# Varying an antibody against a YebG family protein

The target is a YebG family protein from the Alteromonas/Salinimonas group: MAITVQYVVTHKEVEKLVTTDKKAADQYDKMLDTADNLAGFMAAMGVKMEEAHMEELSIMLAKNKEKVNKLLKGTSLDSVLEDSSAEVVKLKAGNEN

The starting antibody Fv, with its heavy chain (HC) and light chain (LC) each numbered sequentially: VH: EVKLLESGPGLVAPSESLSITCTISGFLLAFYAISWIRQPPGKGLEWLGVIGGYGLTFFNSLFKSRLSITRDNSKSQVFLEMDSLQTDDTAMYYCAKGEYLFKMDYWGQGTSVTVSS VL: EIVMTQSPKFMSTSIGDRVNITCKATQNVGLYVTWYQQKPGQSPQALIFLTRYPHTGVPARFTGSGSGTDFTLTINNVKSEDLADYFCLQTYSYEPTFGSGTKLEIK

Modelled complex:
């Protein structure tokens, strides 16, 4: 008999992720916290949209915060999207072990 | 390694319902959108709908009244349900992973569905 | 519904040629066009997204251009493995639509 540990991330009392990878679960939980803050900030600034659309937008921004930060600092869209393509190719070659 | 595998009934009688399961591996379903697309024999591609990582759904208006897309994150599965099938619903059915809604970066191999008596 | 009209429907070309496949939208779709390749017996694969950005692993000989209503996929230095059907897709609306497709054959 083996003991298996699963991590469950919930959001607004709904199960959103189940994984054996604690690091992935922690990262997802932090992403949702950031998304909640972004949604709250946009609402406070007067953005009006349906709750589900606001949630999807906030999660996209939180998931891509490094790219968003680069854009806010003045990095071009081409550079941000090109860097992701190059890094994905590089990581794919190194991560296929 | 990103993988998507469609599993369906193969053969469906007219007026019956279709249920196809998309089983994914190599990524966490909660982070990505899963789209459904079909291709009738010898014809082009037809977008059916999408479910986002949070659970927001959009459907092709031609099929909206008879489509449902749901998921089970603990099983890493997305489900396509379609009611009232007719012979012109015969097609190869695909699921596809996207970074966000309406992006279809990685596709499954497809599952063939034939609607016939 | 936004209709995407592709031309040509069929094209026969020789290895080494340059090929242009066009896609026209019935309304302005900005830059929200993606191109897909479907080789015989295979599922579609993404080539170009947001009009001109290559998807991971796509050879540099595939390029995309256009904006608004007119979009072009260009294949430079065609190779035998480029035999496929090609589809554009608009994602401007909440109801994405595929183009009718272009069959590329190699002489």
């Amino acid at each position: 008999m083996a003991i298996t540990v699963q991590y469950v991330v919930t959001h607004k009392e709904v199960e959103k992720l189940v994984t054996t990878d604690k690091k992935a679960a922690d990262q997802y939980d932090k992403m949702l916290d950031t998304a909640d803050n972004l949604a709250g900030f946009m609402a406070a600034m007067g953005v009006k949209m349906e709750e589900a659309h606001m949630e999807e937008l906030s999660i996209m921004l939180a998931k891509n915060k490094e790219k968003v930060n680069k854009l806010l600092k003045g990095t071009s869209l081409d550079s941000v999207l090109e860097d992701s393509s190059a890094e994905v190719v590089k990581l794919k070659a190194g991560n296929e072990n | 390694e990103v993988k998507l595998l469609e599993s369906g009934p193969g053969l469906v009688a007219p007026s019956e319902s279709l249920s196809i399961t998309c089983t994914i591996s190599g990524f966490l379903l909660a982070f990505y959108a899963i789209s459904w697309i079909r291709q009738p024999p010898g014809k082009g591609l037809e977008w059916l709908g999408v479910i986002g990582g949070y659970g927001l759904t959009f459907f092709n208006s031609l099929f909206k009244s008879r489509l449902s897309i749901t998921r089970d994150n603990s099983k890493s599965q997305v489900f396509l349900e379609m009611d009232s099938l007719q012979t012109d619903d015969t097609a190869m059915y695909y699921c596809a992973k996207g970074e966000y809604l309406f992006k279809m970066d990685y596709w499954g191999q497809g599952t063939s569905v034939t609607v016939s008596s | 519904e936004i209709v995407m009209t592709q031309s040509p429907k069929f094209m026969s070309t020789s290895i080494g040629d340059r090929v242009n496949i066009t896609c026209k939208a019935t309304q302005n779709v900005g830059l929200y066009v993606t191109w897909y390749q479907q080789k015989p017996g295979q599922s579609p694969q993404a080539l170009i997204f947001l009009t001109r950005y290559p998807h991971t692993g796509v050879p540099a000989r595939f390029t995309g251009s256009g904006s608004g209503t007119d979009f072009t996929l260009t294949i430079n230095n065609v190779k035998s493995e480029d035999l496929a059907d090609y589809f554009c897709l608009q994602t401007y609306s909440y109801e994405p639509t595929f183009g009718s497709g272009t069959k590329l054959e190699i002489k």

Every structure and binding outcome here is computed, and none is measured.

1. Does predicted binding go up, go down or stay flat after changing LC tyrosine 53 to glutamine? Down, sharply. In the starting design, this CDR-L2 tyrosine hydrogen-bonds to target Asp78 and rests against both Asp78 and Leu81. With glutamine, the complex cannot be modelled reliably. Glutamine can still form hydrogen bonds, so the missing ring may be what matters.

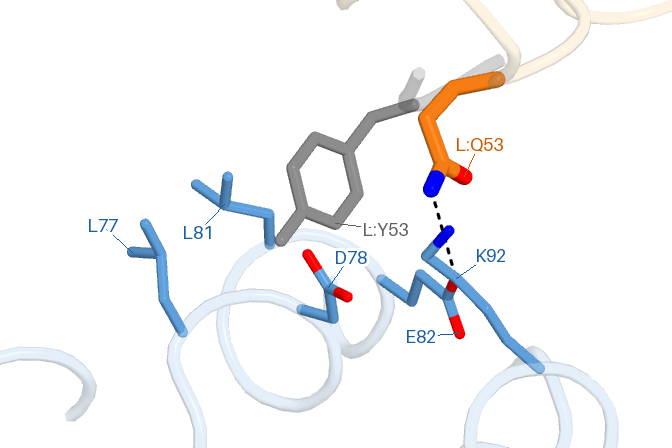
LC tyrosine 53 (gray) to glutamine (orange), with target residues including Asp78 and Leu81 in blue. In every panel, a dashed line is a polar contact in that particular model; the text follows the consensus of the predictions, so the two can differ.

2. Is a candidate combining HC leucine 28 to aspartate, HC tyrosine 32 to histidine, LC leucine 50 to proline and LC proline 54 to arginine predicted to bind better? No, far worse. Originally, HC Leu28 lies against target Leu17, HC Tyr32 and LC Leu50 graze target Lys63 and Leu81 respectively, and LC Pro54 makes no lasting contact. The candidate has no dependable placement. A charge beside a leucine could be costly, but no single substitution can be blamed.

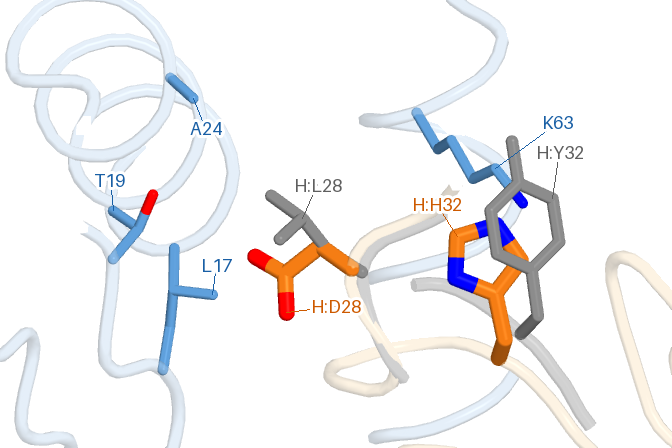
HC leucine 28 to aspartate and tyrosine 32 to histidine, overlaid on the earlier pose near target Leu17 and Lys63.

3. Is modelled binding impaired by changing HC phenylalanine 58 to tyrosine? No, it is preserved. This CDR-H2 residue trades packing against target His53 for a hydrogen bond to it. Elsewhere, LC Tyr53 picks up target Glu82 while HC Leu56 loses target Ala52. The exchanges seem to cancel, and the starting design remains the current lead.

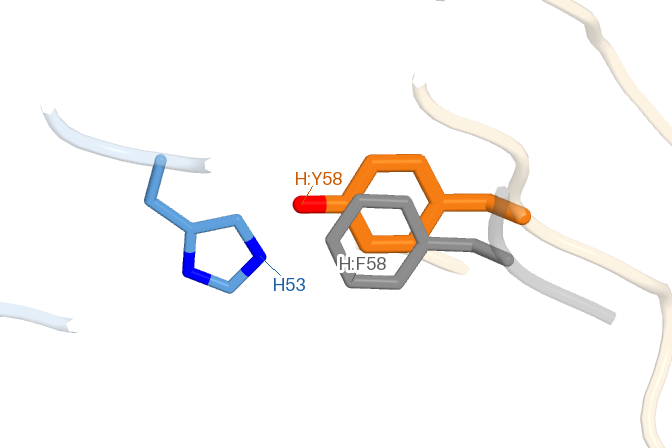
HC phenylalanine 58 to tyrosine, beside target His53.

4. Up, down or flat: where does predicted binding go with LC tyrosine 53 to leucine? Down. Leucine is hydrophobic enough to suit target Leu81, but it lacks the flat ring and cannot hydrogen-bond to target Asp78. No convincing bound arrangement emerges, suggesting that a greasy side chain alone is insufficient.

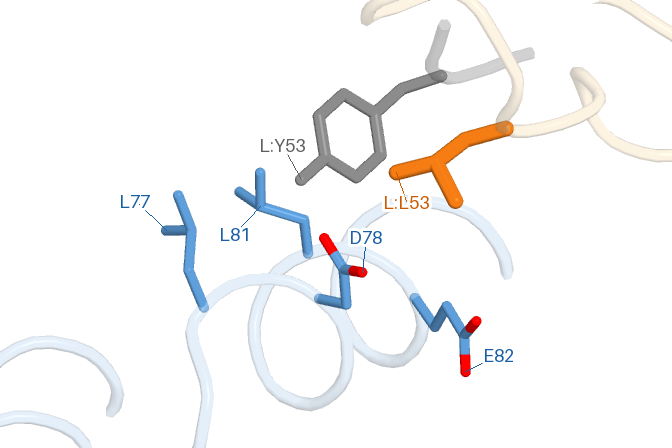
LC tyrosine 53 to leucine, near target Asp78 and Leu81.

5. Does HC tyrosine 54 to lysine make a better predicted binder? No, a much worse one. This CDR-H2 tyrosine sits against target Lys16, Glu55 and Ile59, with backbone hydrogen bonds to Lys16 and Glu56. The candidate's position on the target is uncertain. Despite the nearby glutamates, a positive charge may be unwelcome so close to target Lys16.

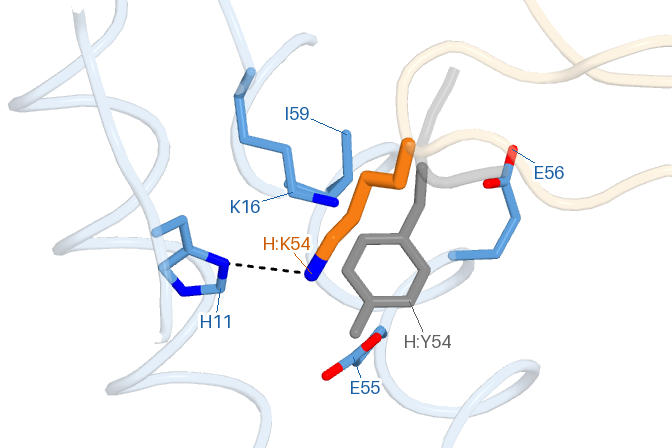
HC tyrosine 54 to lysine, among target Lys16, Glu55, Glu56 and Ile59.

6. Does predicted binding suffer with HC phenylalanine 58 to asparagine? Not at all; it improves. The ring's contact with target His53 disappears, and asparagine finds no regular partner. The antibody also shifts on the target, perhaps because the smaller residue lets it settle differently, though the local contacts do not explain the gain. This candidate becomes the current lead.

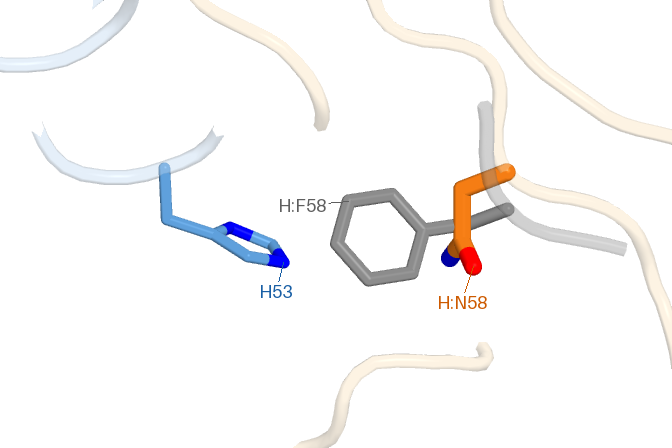
HC phenylalanine 58 to asparagine, beside target His53.

7. Does computed binding rise, fall or hold with HC tyrosine 54 to histidine, HC tyrosine 100 to leucine, LC arginine 52 to asparagine and LC threonine 56 to methionine? It falls. As the antibody moves, HC His54 keeps only part of tyrosine's footprint, and HC Leu100 in CDR-H3 retains target Met60 but loses Glu56 and Leu57. The salt bridge from LC Arg52 to target Asp78 also goes. LC Met56 gains contacts with target Ser85 and Ala86, apparently too little compensation, although the individual effects cannot be separated.

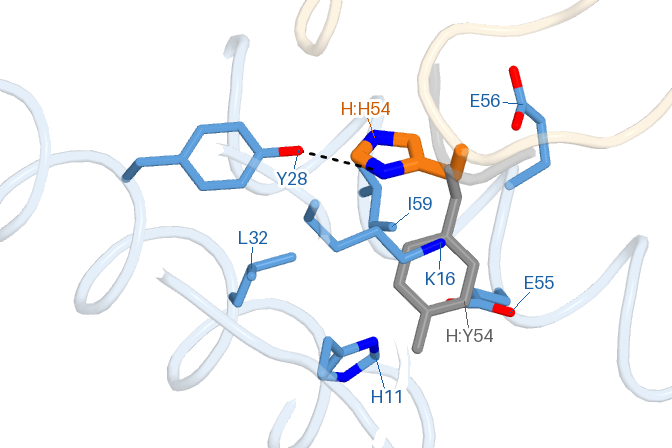
HC tyrosine 54 to histidine, near target His11, Lys16 and Ile59.

8. Is the candidate with HC alanine 30 to methionine expected to bind better? No, about equally. In CDR-H1, alanine touches target Leu17 and Tyr28 and makes a backbone hydrogen bond to Tyr28. The longer methionine reaches target Lys16 instead. It looks like an even trade, and alanine stays.

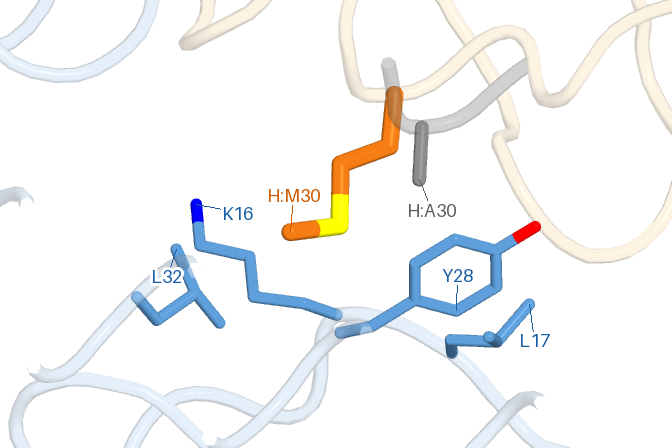
HC alanine 30 to methionine, near target Lys16, Leu17 and Tyr28.

9. Is predicted binding weakened by LC tyrosine 53 to threonine? Yes, severely. Tyrosine's hold on target Asp78 and Leu81 gives way to a complex too uncertain to interpret. Threonine keeps a hydroxyl, but probably carries it on too short a side chain to cover the same ground.

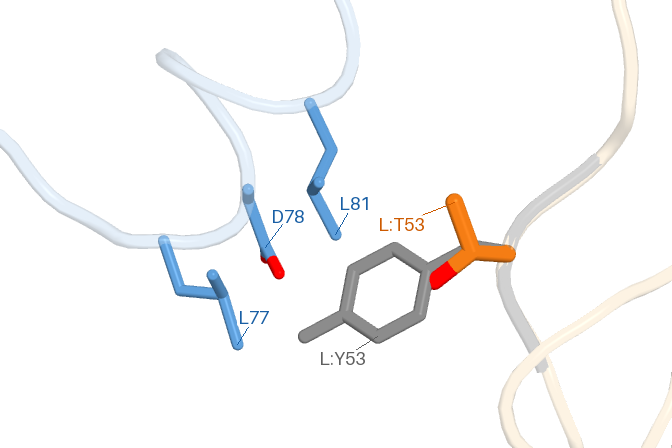
LC tyrosine 53 to threonine, overlaid on the earlier pose near target Asp78 and Leu81.

10. Is modelled binding up, down or flat after LC tyrosine 53 to aspartate? Far down. Again no trustworthy arrangement is found. Aspartate removes the ring that meets target Leu81 and would put a negative charge beside target Asp78, plausibly turning a hydrogen bond into repulsion.

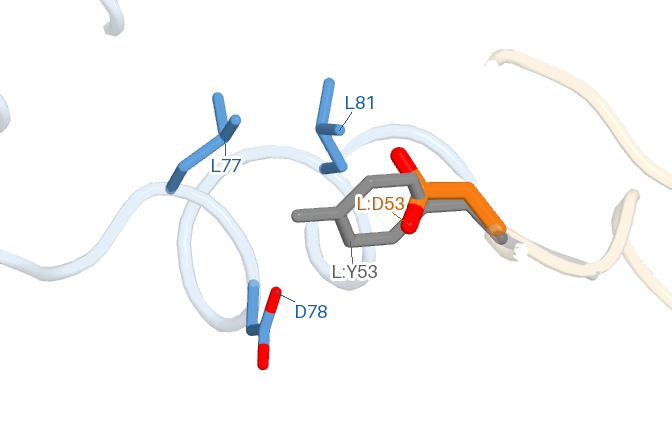
LC tyrosine 53 to aspartate, overlaid on the earlier pose near target Leu77, Asp78 and Leu81.

11. Does LC proline 54 to arginine, on its own, give a better predicted binder? Yes, it does. Neither residue consistently touches the target, so contacts offer no explanation. Replacing the rigid proline might help CDR-L2 position its neighbours, LC Arg52 and Tyr53. The substitution joins the current lead, showing that a losing combination such as candidate 2 can contain something useful.

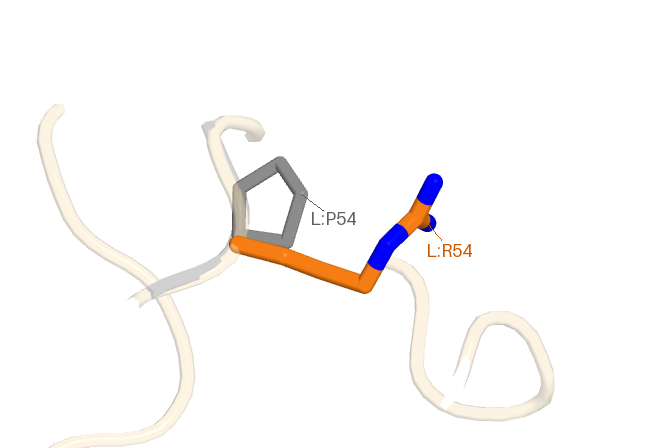
LC proline 54 to arginine, with no target residue near enough to draw.

12. Is computed binding impaired by HC glycine 53 to valine? On the contrary, it is enhanced. This CDR-H2 position keeps its backbone hydrogen bond to target Glu56 and now has a side chain to set against Ile59. The antibody shifts, losing backbone hydrogen bonds to target Tyr28 and Lys16 while HC Ser74 bonds to the backbone of target Val18. The added hydrophobic contact probably helps, and valine is carried forward.

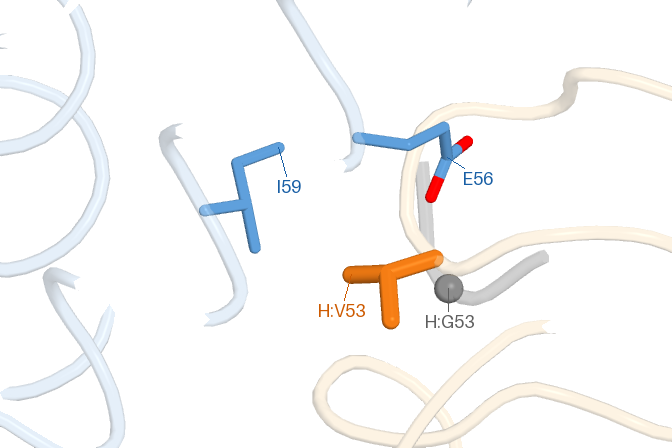
HC glycine 53 to valine, beside target Glu56 and Ile59.

13. Which way does predicted binding move, if at all, with HC leucine 56 to tyrosine? Down. Tyrosine keeps this CDR-H2 leucine's contacts with target Ala52, His53 and Glu56, and even adds a hydrogen bond to His53. The contacts do not account for the decline, a reminder that an extra hydrogen bond need not pay off.

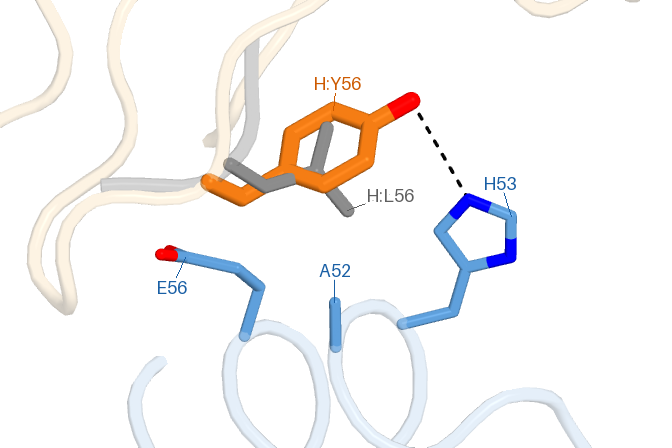
HC leucine 56 to tyrosine, near target Ala52, His53 and Glu56.

14. Is the candidate with HC tyrosine 54 to arginine predicted to be the better binder? No, it is predicted worse. Arginine keeps target Ile59 and forms a salt bridge with Asp36, but gives up His11, Lys16, Leu32 and Glu55 and approaches the positively charged Lys12. The antibody moves, and CDR-H2 loses backbone hydrogen bonds to target Glu56. As with lysine, positive charge seems a poor fit here.

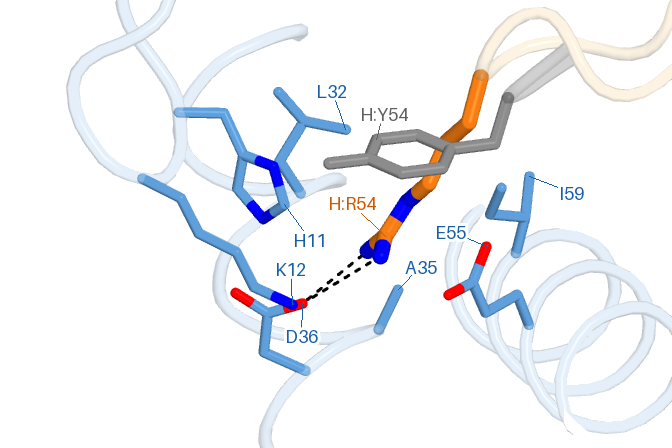
HC tyrosine 54 to arginine, near target Lys12, Asp36 and Ile59.

15. Does HC tyrosine 54 to serine harm modelled binding? No, it holds steady. Serine gives up the ring's broad contacts but nestles against target Glu55 and Glu56, hydrogen-bonding to Glu56 through both side chain and backbone. That may offset the losses, which include backbone bonds from HC Gly55 and Leu56 to the same glutamate. The current lead keeps tyrosine.

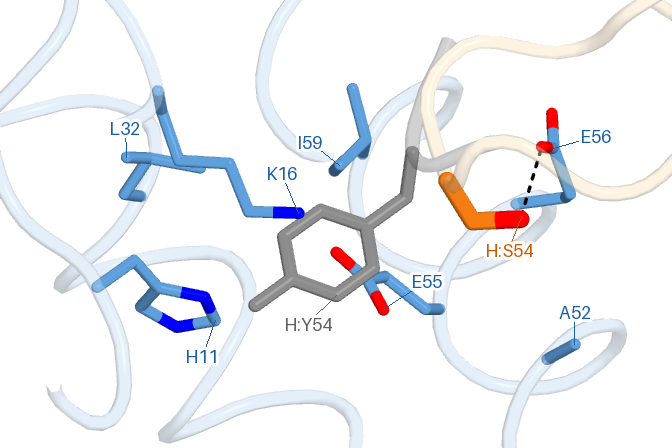
HC tyrosine 54 to serine, near target Glu55, Glu56 and Ile59.

16. Up, down or flat: what is predicted for HC phenylalanine 31 to tyrosine, HC tyrosine 54 to serine, HC asparagine 58 to phenylalanine and LC tyrosine 94 to aspartate together? Up. HC Tyr31 retains target Tyr28, Met31 and Lys63, while HC Ser54 hydrogen-bonds to target Glu56 and the backbone of Ala52. HC Phe58 has no stable contact, and LC Asp94 loses its predecessor's touch on target His53. In the shifted complex, HC Ala30 and Val53 gain backbone hydrogen bonds to target Tyr28 and Lys16, though some other bonds go. The credit belongs to the set, which becomes the current lead.

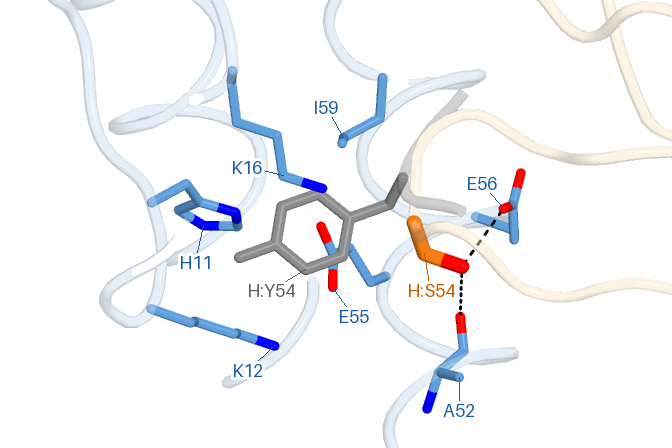
HC tyrosine 54 to serine, near target Lys16, Ala52, Glu55 and Glu56.

17. Is LC arginine 52 to lysine expected to make a better binder? No, a comparable one. Lysine keeps the positive charge but not the salt bridge to target Asp78, which suggests that the bridge itself contributes little in this setting. Arginine stays.

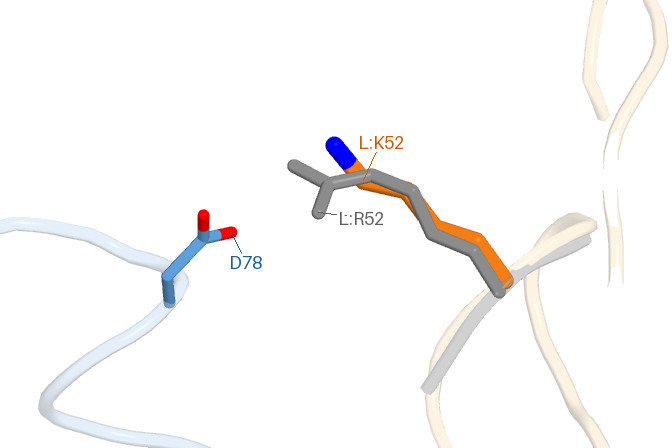
LC arginine 52 to lysine, beside target Asp78.

The best design overall is candidate 16, predicted to bind far better than the start. It carries HC Tyr31, Val53 and Ser54 and LC Arg54 and Asp94, with HC position 58 back at phenylalanine: VH: EVKLLESGPGLVAPSESLSITCTISGFLLAYYAISWIRQPPGKGLEWLGVIGVSGLTFFNSLFKSRLSITRDNSKSQVFLEMDSLQTDDTAMYYCAKGEYLFKMDYWGQGTSVTVSS VL: EIVMTQSPKFMSTSIGDRVNITCKATQNVGLYVTWYQQKPGQSPQALIFLTRYRHTGVPARFTGSGSGTDFTLTINNVKSEDLADYFCLQTYSDEPTFGSGTKLEIK

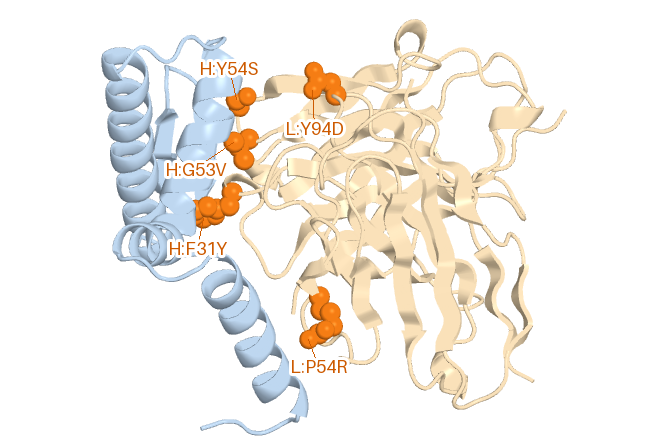
The final complex, with the target pale blue, the antibody pale orange and side chains that differ from the start as orange spheres.

What does this target want from a binder? The predictions favor tyrosine at LC 53 most clearly: it supplies both packing and a hydrogen bond at target Asp78 and Leu81, and every replacement tried fares worse. In CDR-H2, they favor a compact hydrophobic valine at HC 53 against target Ile59, a neutral, hydroxyl-bearing serine or tyrosine at HC 54 near target Glu55 and Glu56, and leucine at HC 56. Just off the interface, they prefer arginine to proline at LC 54.

The modelled interface also rests on an aromatic ring at HC 31 against target Tyr28 and Met31, on HC Glu99 pairing with target Lys63, and on HC Tyr100 covering target Glu56, Leu57 and Met60, though none of these is tested alone. The predictions argue against positive charge at HC 54, against a bulkier tyrosine at HC 56, and against assuming that an added hydrogen bond or salt bridge makes a better design.